How can a binder grip a surface where charged and greasy side chains lie side by side? This site on pyridoxine/pyridoxamine 5'-phosphate oxidase combines an alanine-rich helix with a neighboring strand, mixing phenylalanines with arginines and acidic residues. Covering nonpolar surface is generally favorable, but taking water away from a charge is costly unless a partner replaces it.

Target sequence: MTELHARPLLERDADPDPLRQFAAWFEAARAAGLRAPEATALATATPDGTPSVRMVLLKGFDEDGFVFYTGYGSRKALELEANPRAALLLHWDALGRQVRIEGGVTRASREESEAYFRTRPRGSRIGAWASRQSEPIAGRDELERRRDEVERSHADEEVPVPPSWGGYRLAAGHYEFWQHREDRLHDRLAYTRSESGWSMVRLSP

Starting nanobody (VHH) sequence: QLQLVESGGGLVQAGGSMRLSCAASRNLDIISMGWHRQAPGKQRELVAKIFKEDTYYADSVKGRFTISRDNTKNTVYLQMNSLKVEDTAVYYCAAHDLKLGIDYWGQGTQVTVSS

Structure prediction before any mutation:
């Protein structure tokens, strides 16, 4: 894949709409067969600025933002509720690419969250009930006991979405597209939302 | 909710050509589309994909196959030239809705290349 790492990211070739630019790079990653191109580092912070980061799965995106799902009691969710700003980092190493996305976060609607939950494998839906994400638990045996209990209480029935589980939507205000180039002279194109659309500039590597 | 209607396929002699079509039931603006194939005893593999004006091809078909799109008909085509016996497979139209993160698949059409 050396050939893909040499492909330049030039201002004249970049889409003036960063969402469309992102979608093109996302589809290139899927076409190249990368494992989990939707895997995304999500950075959040407390109101006083204490940061945390973890991987989430990007589940969709459009003009209104980038969507991921989680337990609303998780550390990331508590931070977002108190400080509704986040950053995403997507890293497609085999293509020599990174994308940074920053913006404000709101909850996805209950309808969106329920629709997505129903698409998950049954085991994952049961796990969402059995796990209070980010909370201490005595050990693996306790977690498995909770899973068995949830499975038993929904035997051969649909597992409903927990009220404490759902989506977040990041409304992008800033993107940076990064393309590896030889001699560390990487292409970096940053987009910032303006009143009439997006402004784009090249950043020094 | 997205429906994919495939057409084309059939029997063709090696060295020949064939065109597959796939009509989508709605707008293609935030949907990538493409073709996968599955030969007997093999895993399904990506053949070609198109999103906006960007195209992607498996190495095994580069230079022989061309994917294209007619936005007025919400239809994607796969032009297959210089066909080889190893191109024999069931070809599936696929779409990925980027807004919802959902994959859609057609029912598949058989392409058989005889020597």
């Amino acid at each position: 894949m050396t050939e893909l790492h040499a492909r330049p990211l030039l201002e004249r070739d970049a889409d003036p709409d960063p969402l469309r630019q992102f979608a093109a790079w996302f589809e290139a990653a899927r076409a190249a067969g990368l494992r989990a191109p939707e895997a995304t580092a999500l950075a959040t912070a407390t109101p006083d600025g204490t940061p945390s980061v973890r991987m989430v799965l990007l589940k969709g995106f459009d003009e209104d933002g980038f969507v991921f799902y989680t337990g609303y009691g998780s550390r990331k969710a508590l931070e977002l509720e108190a400080n509704p700003r986040a950053a995403l980092l997507l890293h497609w190493d085999a293509l020599g690419r990174q994308v940074r996305i920053e913006g404000g976060v709101t909850r996805a609607s209950r309808e969106e969250s329920e629709a997505y939950f129903r698409t998950r494998p049954r085991g994952s839906r049961i796990g969402a009930w059995a796990s209070r994400q980010s909370e201490p638990i005595a050990g693996r045996d306790e977690l498995e006991r909770r899973r068995d209990e949830v499975e038993r209480s929904h035997a051969d029935e649909e597992v409903p979405v927990p009220p404490s589980w759902g989506g977040y939507r990041l409304a992008a205000g800033h993107y940076e597209f990064w393309q590896h180039r030889e001699d560390r002279l990487h292409d970096r194109l940053a987009y910032t939302r303006s009143e009439s659309g997006w402004s784009m500039v090249r950043l020094s590597p | 909710q997205l429906q994919l209607v495939e057409s084309g396929g059939g029997l063709v002699q090696a060295g020949g050509s064939m065109r597959l079509s796939c009509a989508a039931s709605r707008n293609l603006d935030i949907i990538s589309m493409g073709w996968h194939r599955q030969a007997p005893g093999k895993q399904r593999e990506l053949v070609a994909k198109i999103f906006k004006e960007d195209t992607y091809y498996a190495d095994s078909v580069k230079g022989r196959f061309t994917i294209s799109r007619d936005n007025t008909k919400n239809t994607v085509y796969l032009q297959m030239n210089s066909l080889k016996v190893e191109d024999t497979a069931v070809y599936y139209c696929a779409a990925h809705d980027l807004k919802l993160g959902i994959d859609y698949w057609g029912q598949g059409t058989q392409v058989t290349v005889s020597s």

Every structure here is a computed model, and every binding outcome is a prediction drawn from such models rather than a measurement. Numbering runs sequentially along each chain, without an antibody scheme. Mutations always belong to the binder, whose three variable loops are CDR1, CDR2 and CDR3. Each variant is made from, and compared with, the incumbent, the best design so far.

## Variant 1

Problem: What happens when S32F puts an aromatic ring in place of a small CDR1 serine?

Solution: Predicted binding is weaker. Binder S32 rests against target E27 and hydrogen-bonds to it. Phenylalanine cannot make that bond and is probably too bulky for the space, although the variant yields no reliable structure to confirm this. The starting design remains the incumbent.

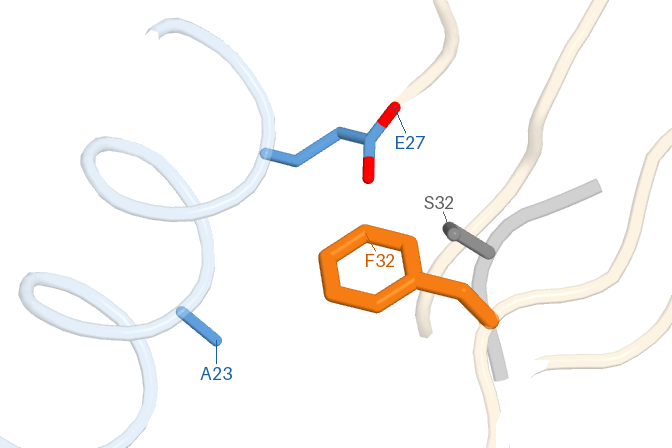
S32F is shown beside target A23 and E27, with the old side chain gray, the new one orange and target residues blue. In every panel, a dashed line is a polar contact in that particular model; some don't hold up in repeat predictions, and the text doesn't count them.

## Variant 2

Problem: D54S/Y56L removes a charge and an aromatic ring from CDR2. How does the design fare?

Solution: The pair is predicted to be harmful and is dropped. Binder D54 only grazes target A24, whereas Y56 lies against target A28 and A31. The variant cannot be placed with confidence. Losing the ring seems the likelier cause, but this comparison cannot separate the mutations.

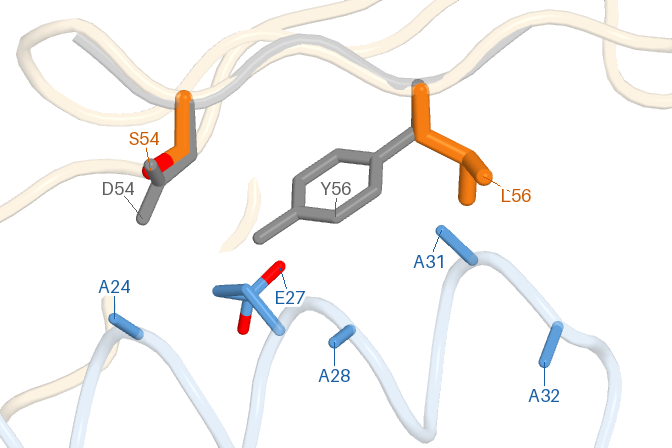
D54S/Y56L is overlaid on the incumbent's pose near target A24, E27, A28, A31 and A32.

## Variant 3

Problem: What does added polarity do when F51Y/L98N brings a hydroxyl to CDR2 and an amide to CDR3?

Solution: It reduces predicted binding, so the incumbent stays. Binder F51 covers target A23, A24 and E27, while binder L98 nestles against target F26, E27 and F61. No dependable arrangement emerges for the variant. Either polar group could be costly to bury on this largely nonpolar patch.

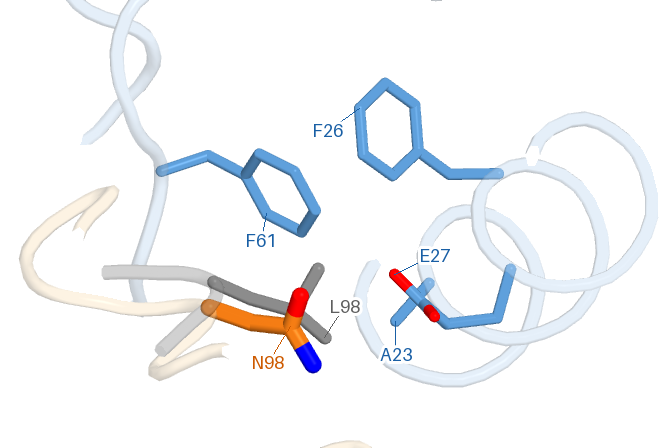
L98N is superimposed on the incumbent's pose among target A23, F26, E27 and F61.

## Variant 4

Problem: Within CDR1, I30L/S32V moves a branch point and replaces serine with a small hydrophobe. What follows?

Solution: Predicted binding is essentially unchanged, and neither mutation is kept. Binder I30 barely reaches target F61, while L30 meets target R20 and A23. V32 still touches target E27, without the hydrogen bond. Elsewhere, binder D29 and K99 gain salt bridges to target R20 and E63, respectively, but binder L98 loses its hold on target F61. Gains and losses may cancel.

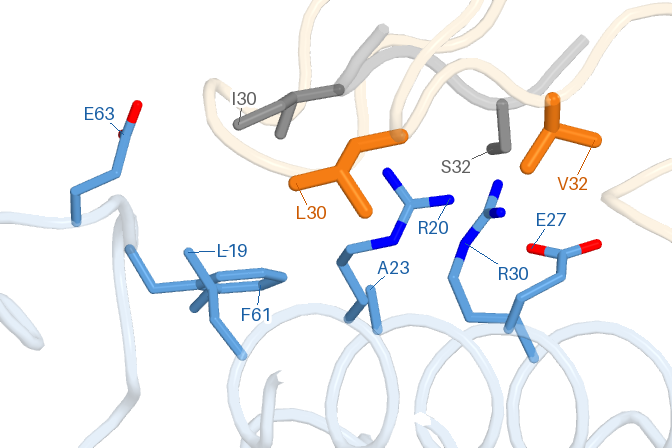
I30L/S32V appears with target residues including R20, A23, E27 and F61.

## Variant 5

Problem: How does the site respond to S32D/Y56N, an acid in CDR1 and a short amide in CDR2?

Solution: Predicted binding falls, and the pair is discarded. With no trustworthy model of the variant, the reasons are inferred. Aspartate would bring negative charge toward target E27, the serine's hydrogen-bond partner, and asparagine would cover target A28 and A31 less well than tyrosine.

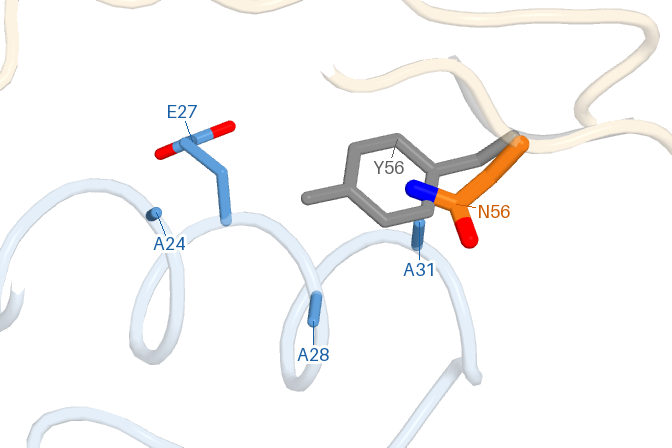
Y56N is laid onto the incumbent's pose beside target A24, E27, A28 and A31.

## Variant 6

Problem: F51Y/L98I pairs the CDR2 tyrosine with an isomer of the CDR3 leucine. Do such modest changes matter?

Solution: Together they are predicted to be harmful, and the incumbent stands. The original side chains share the target helix around E27, whereas the variant finds no convincing fit. The added hydroxyl, isoleucine's branching close to the backbone, or both may be responsible.

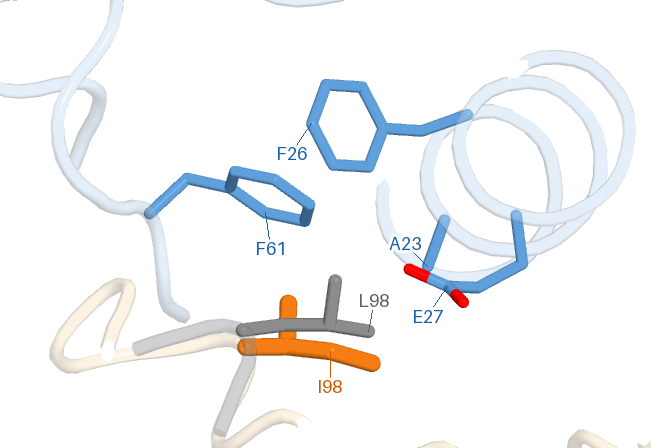
L98I is overlaid on the incumbent's pose with target A23, F26, E27 and F61.

## Variant 7

Problem: What is the effect of K99Y, which trades a positive charge in CDR3 for a ring?

Solution: Predicted binding is reduced, so lysine stays. Binder K99 lies along target D62, forms a salt bridge with it, and makes a backbone hydrogen bond to target F61. The variant's placement is uncertain, but tyrosine cannot supply the charge pairing, which plausibly explains the loss.

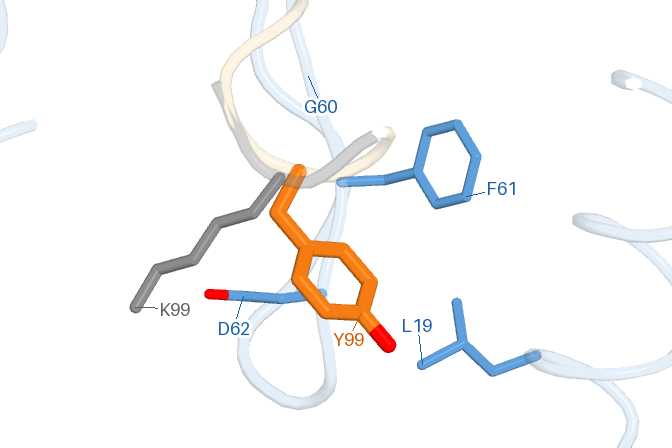
K99Y is set on the incumbent's pose near target L19, G60, F61 and D62.

## Variant 8

Problem: What does Y56L do alone, with binder D54 left intact?

Solution: Again predicted binding is weaker, and tyrosine is retained. This mutation is therefore enough to hurt without D54S. No firm geometry is available for leucine, but a broad ring probably covers the small methyl groups of target A28 and A31 better than a shorter, branched chain.

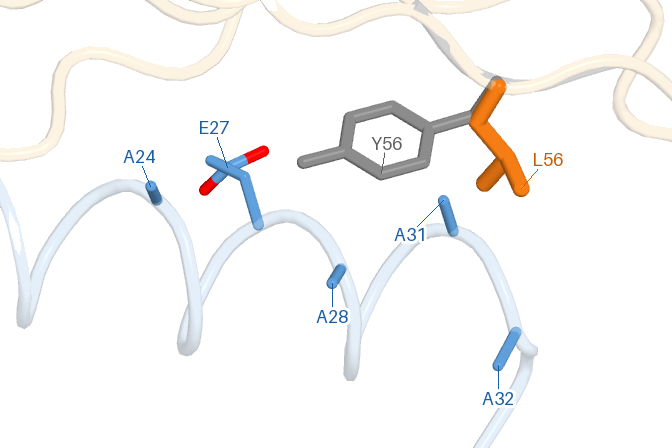
Y56L is superimposed on the incumbent's pose by target A24, E27, A28, A31 and A32.

## Variant 9

Problem: F51V/G101D shrinks a CDR2 side chain and replaces a CDR3 glycine with an acid. What is the result?

Solution: The combination lowers predicted binding and is set aside. Valine may be too short to reproduce the contacts of binder F51 with the helix. Binder G101 hydrogen-bonds to the backbone of target K59, and a side chain could disturb that geometry. Without a reliable structure, both explanations remain tentative.

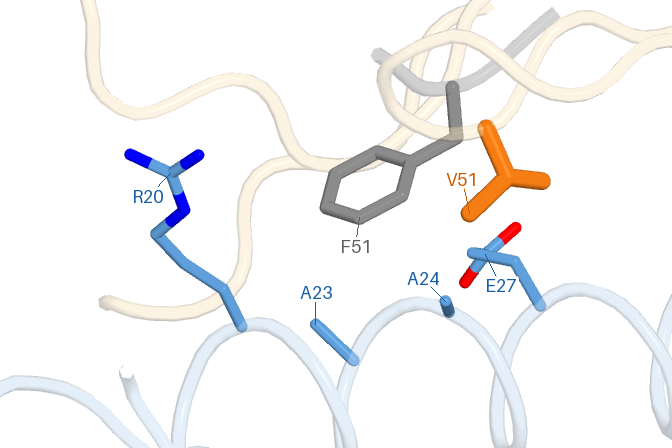
F51V is laid onto the incumbent's pose near target R20, A23, A24 and E27.

## Variant 10

Problem: How does a much larger CDR3 side chain, introduced by L100W, affect the design?

Solution: Tryptophan is predicted to be harmful, and leucine stays. Binder L100 only brushes target K59 and G60, and the variant has no well-defined binding mode. Those faint contacts do not explain the result, though the bulky ring might disrupt the loop.

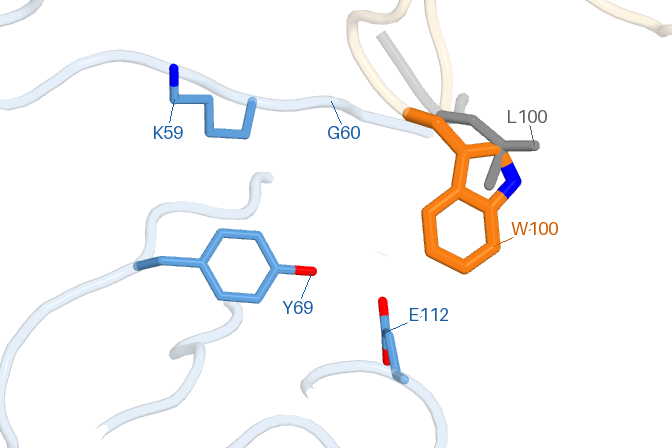
L100W is shown with target K59, G60, Y69 and E112.

## Variant 11

Problem: H96N exchanges a CDR3 histidine for a smaller polar amide. Which way does the prediction go?

Solution: Predicted binding weakens, leaving the incumbent in place. Binder H96 leans against target R30, while the asparagine's contacts cannot be assigned reliably. A flat ring probably offers the arginine more packing surface than an amide can.

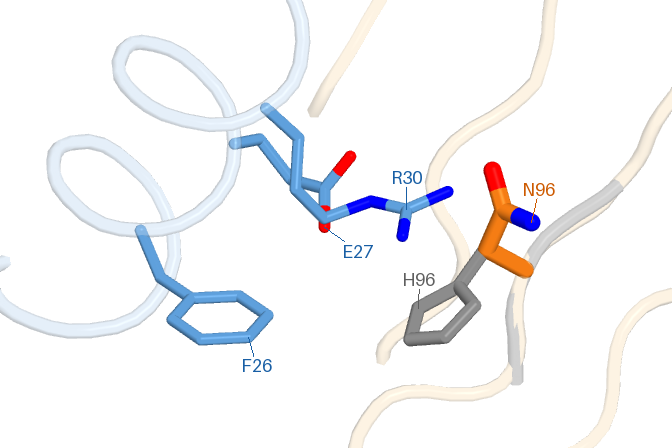
H96N is overlaid on the incumbent's pose beside target F26, E27 and R30.

## Variant 12

Problem: What happens when L98F makes this CDR3 hydrophobe aromatic?

Solution: Predicted binding is stronger, and the variant becomes the incumbent. F98 preserves leucine's contacts with target F26, E27 and F61, including the backbone hydrogen bond to F61, and also reaches target A23. It appears to fill the nonpolar patch more completely. Binder D29 gains a salt bridge to target R20 and binder H96 a hydrogen bond to target R30, although binder F51 loses contact with target E27.

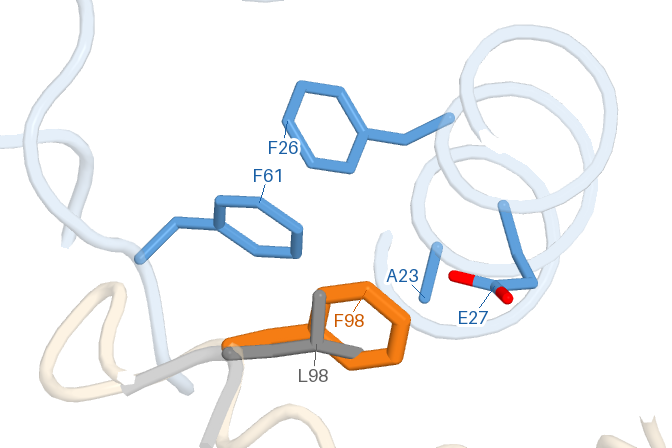
L98F appears among target A23, F26, E27 and F61.

## Variant 13

Problem: K52D reverses a charge in CDR2. How much difference does the sign make?

Solution: The reversal is predicted to be harmless but brings no clear gain, so it is not carried forward. Binder K52 pairs with target D15 and touches target R20. D52 instead forms a salt bridge with R20 while sitting near the negative D15. Between opposite target charges, either sign probably meets both attraction and repulsion.

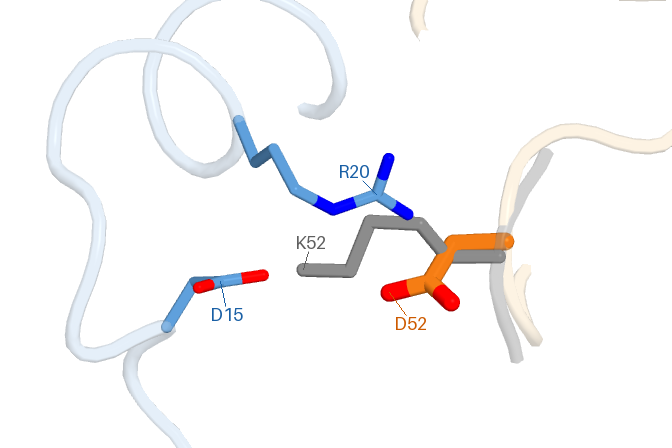
K52D is shown with target D15 and R20.

## Variant 14

Problem: I30L/H96F combines the CDR1 leucine with a nonpolar ring in CDR3. How does it compare?

Solution: Predicted binding is greatly improved, and both mutations enter the incumbent. Binder I30 only skims target R20, whereas L30 settles against R20 and target D62. F96 gives up histidine's hydrogen bond to target R30 but keeps the packing and adds target F26. Broader nonpolar contact may outweigh the lost bond, though neither mutation is tested alone.

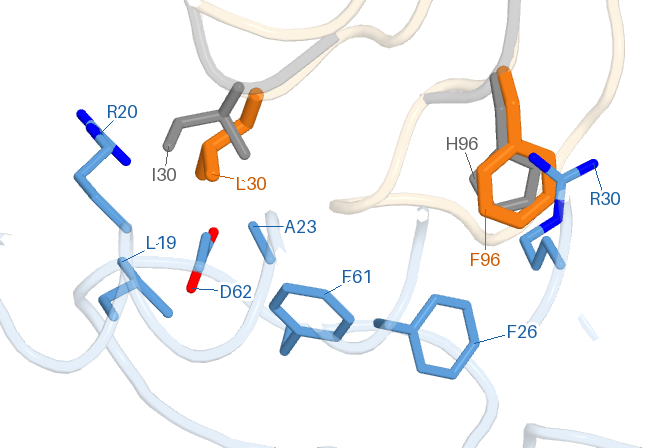
I30L/H96F appears with target residues including R20, F26, R30 and D62.

## Variant 15

Problem: What comes of K52Q/F98M, which neutralizes the CDR2 lysine and swaps a CDR3 ring for a flexible chain?

Solution: The pair is predicted to be helpful and is carried forward. Binder position 52 trades its salt bridge with target D15 for packing against target R20. M98 keeps all the phenylalanine's partners, perhaps adapting to them more easily. Binder E53 replaces binder D29 as the salt-bridge partner of R20, and binder K99 loses its bridge to target D62. Credit cannot be divided between the mutations.

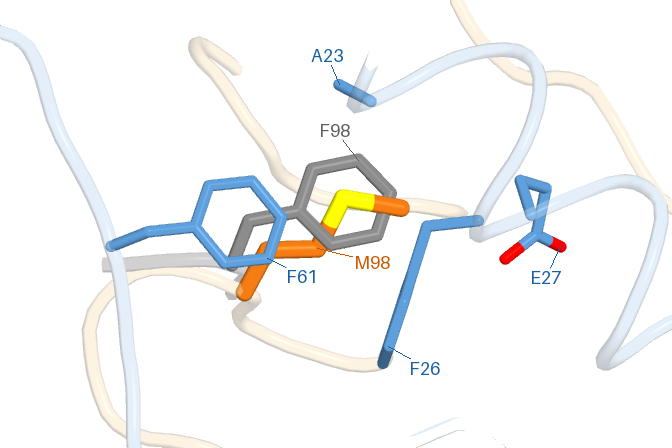
F98M is shown among target A23, F26, E27 and F61.

## Variant 16

Problem: I31V/F96Y trims a CDR1 side chain and adds a hydroxyl in CDR3. What changes?

Solution: Predicted binding stays about level, and the incumbent is retained. Neither isoleucine nor valine at binder position 31 touches the target consistently. Y96 meets target F26 and R30 just as F96 does, suggesting that the ring is the important feature.

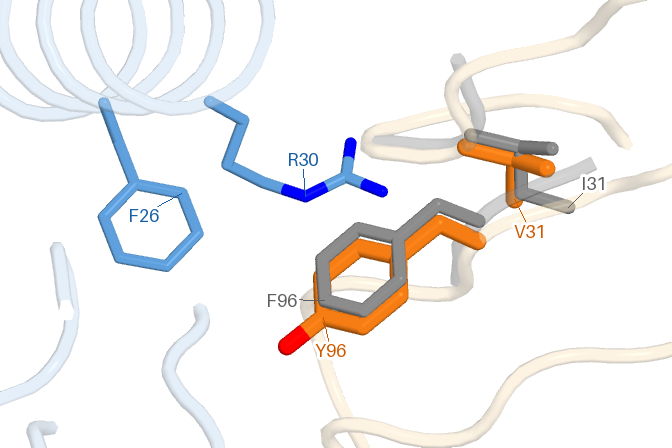
I31V/F96Y is drawn with target F26 and R30.

## Variant 17

Problem: With F51L/Q52Y, CDR2 loses a ring at one position and gains one at the next. What is the net effect?

Solution: Predicted binding is reduced, and neither mutation is kept. L51 retains contact with target A23 and E27 but loses A24, while Y52 touches target R20 as glutamine does. Binder M98 also loses contact with target F26. Thinner packing along the helix is a likely cause.

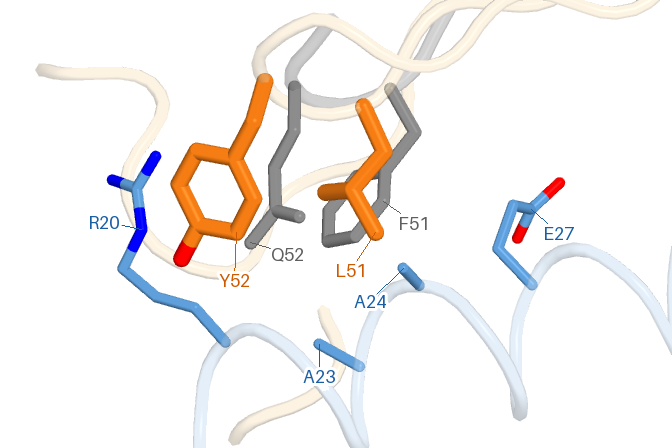
F51L/Q52Y appears beside target R20, A23, A24 and E27.

## Variant 18

Problem: How does Q52N/D54V fare, shortening one CDR2 side chain and making another nonpolar?

Solution: Weaker predicted binding leaves the incumbent unchanged. N52 scarcely reaches target R20, and V54 lacks even the aspartate's light touch on target A24. The salt bridge to R20 shifts from binder E53 back to D29, and binder M98 slips from target F26. Shorter reach may contribute, but the valine could matter too.

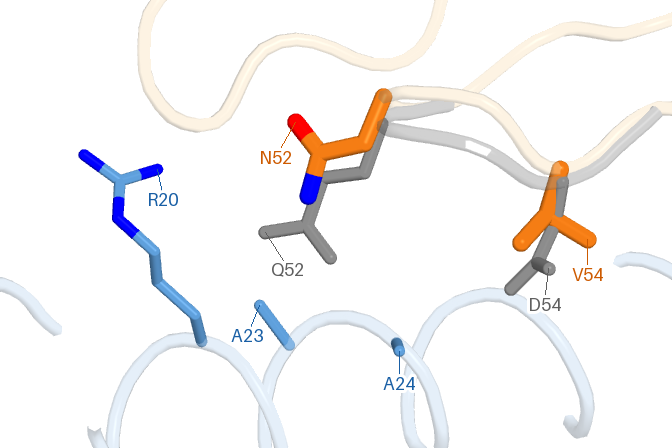
Q52N/D54V is shown near target R20, A23 and A24.

## The best design and its lessons

The best design overall is variant 15, which carries I30L/K52Q/H96F/L98M relative to the start. Its predicted binding is far stronger than the starting design's, and its interface is modeled with confidence.

Final sequence: QLQLVESGGGLVQAGGSMRLSCAASRNLDLISMGWHRQAPGKQRELVAKIFQEDTYYADSVKGRFTISRDNTKNTVYLQMNSLKVEDTAVYYCAAFDMKLGIDYWGQGTQVTVSS

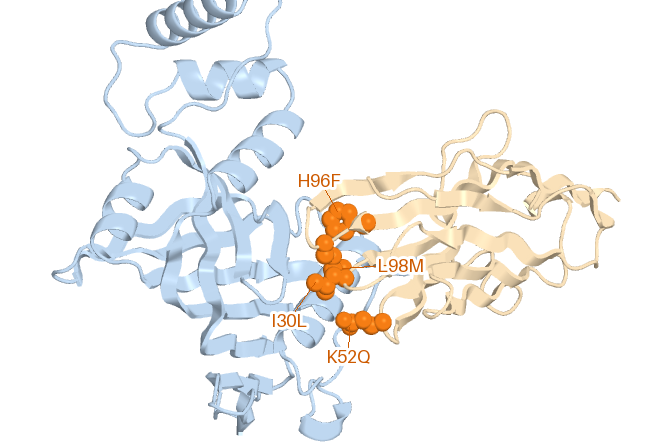
The whole final complex shows the target in pale blue, the binder in pale orange and the side chains that differ from the start as orange spheres.

The predictions favor a hydrophobic center built from CDR3. Binder position 96 suits phenylalanine or tyrosine against target F26 and R30. Position 98 suits methionine or phenylalanine, spanning target A23, F26, E27 and F61 while its backbone bonds to F61. In CDR2, the rings of F51 and Y56 cover the target helix's alanines.

Around that center, the favored design has a small S32 and a positive K49 facing target E27, D103 paired with target R30, and Q52 and E53 engaging target R20. Binder L30 and K99 rest against target D62.

The predictions argue against bulky rings at binder positions 32, 99 and 100, leucine at 56 and asparagine at 96. Every variant that replaces F51 also fares worse, although always with a second mutation present. Overall, they favor fuller coverage of the nonpolar patch, with polar partners kept for the charges around it.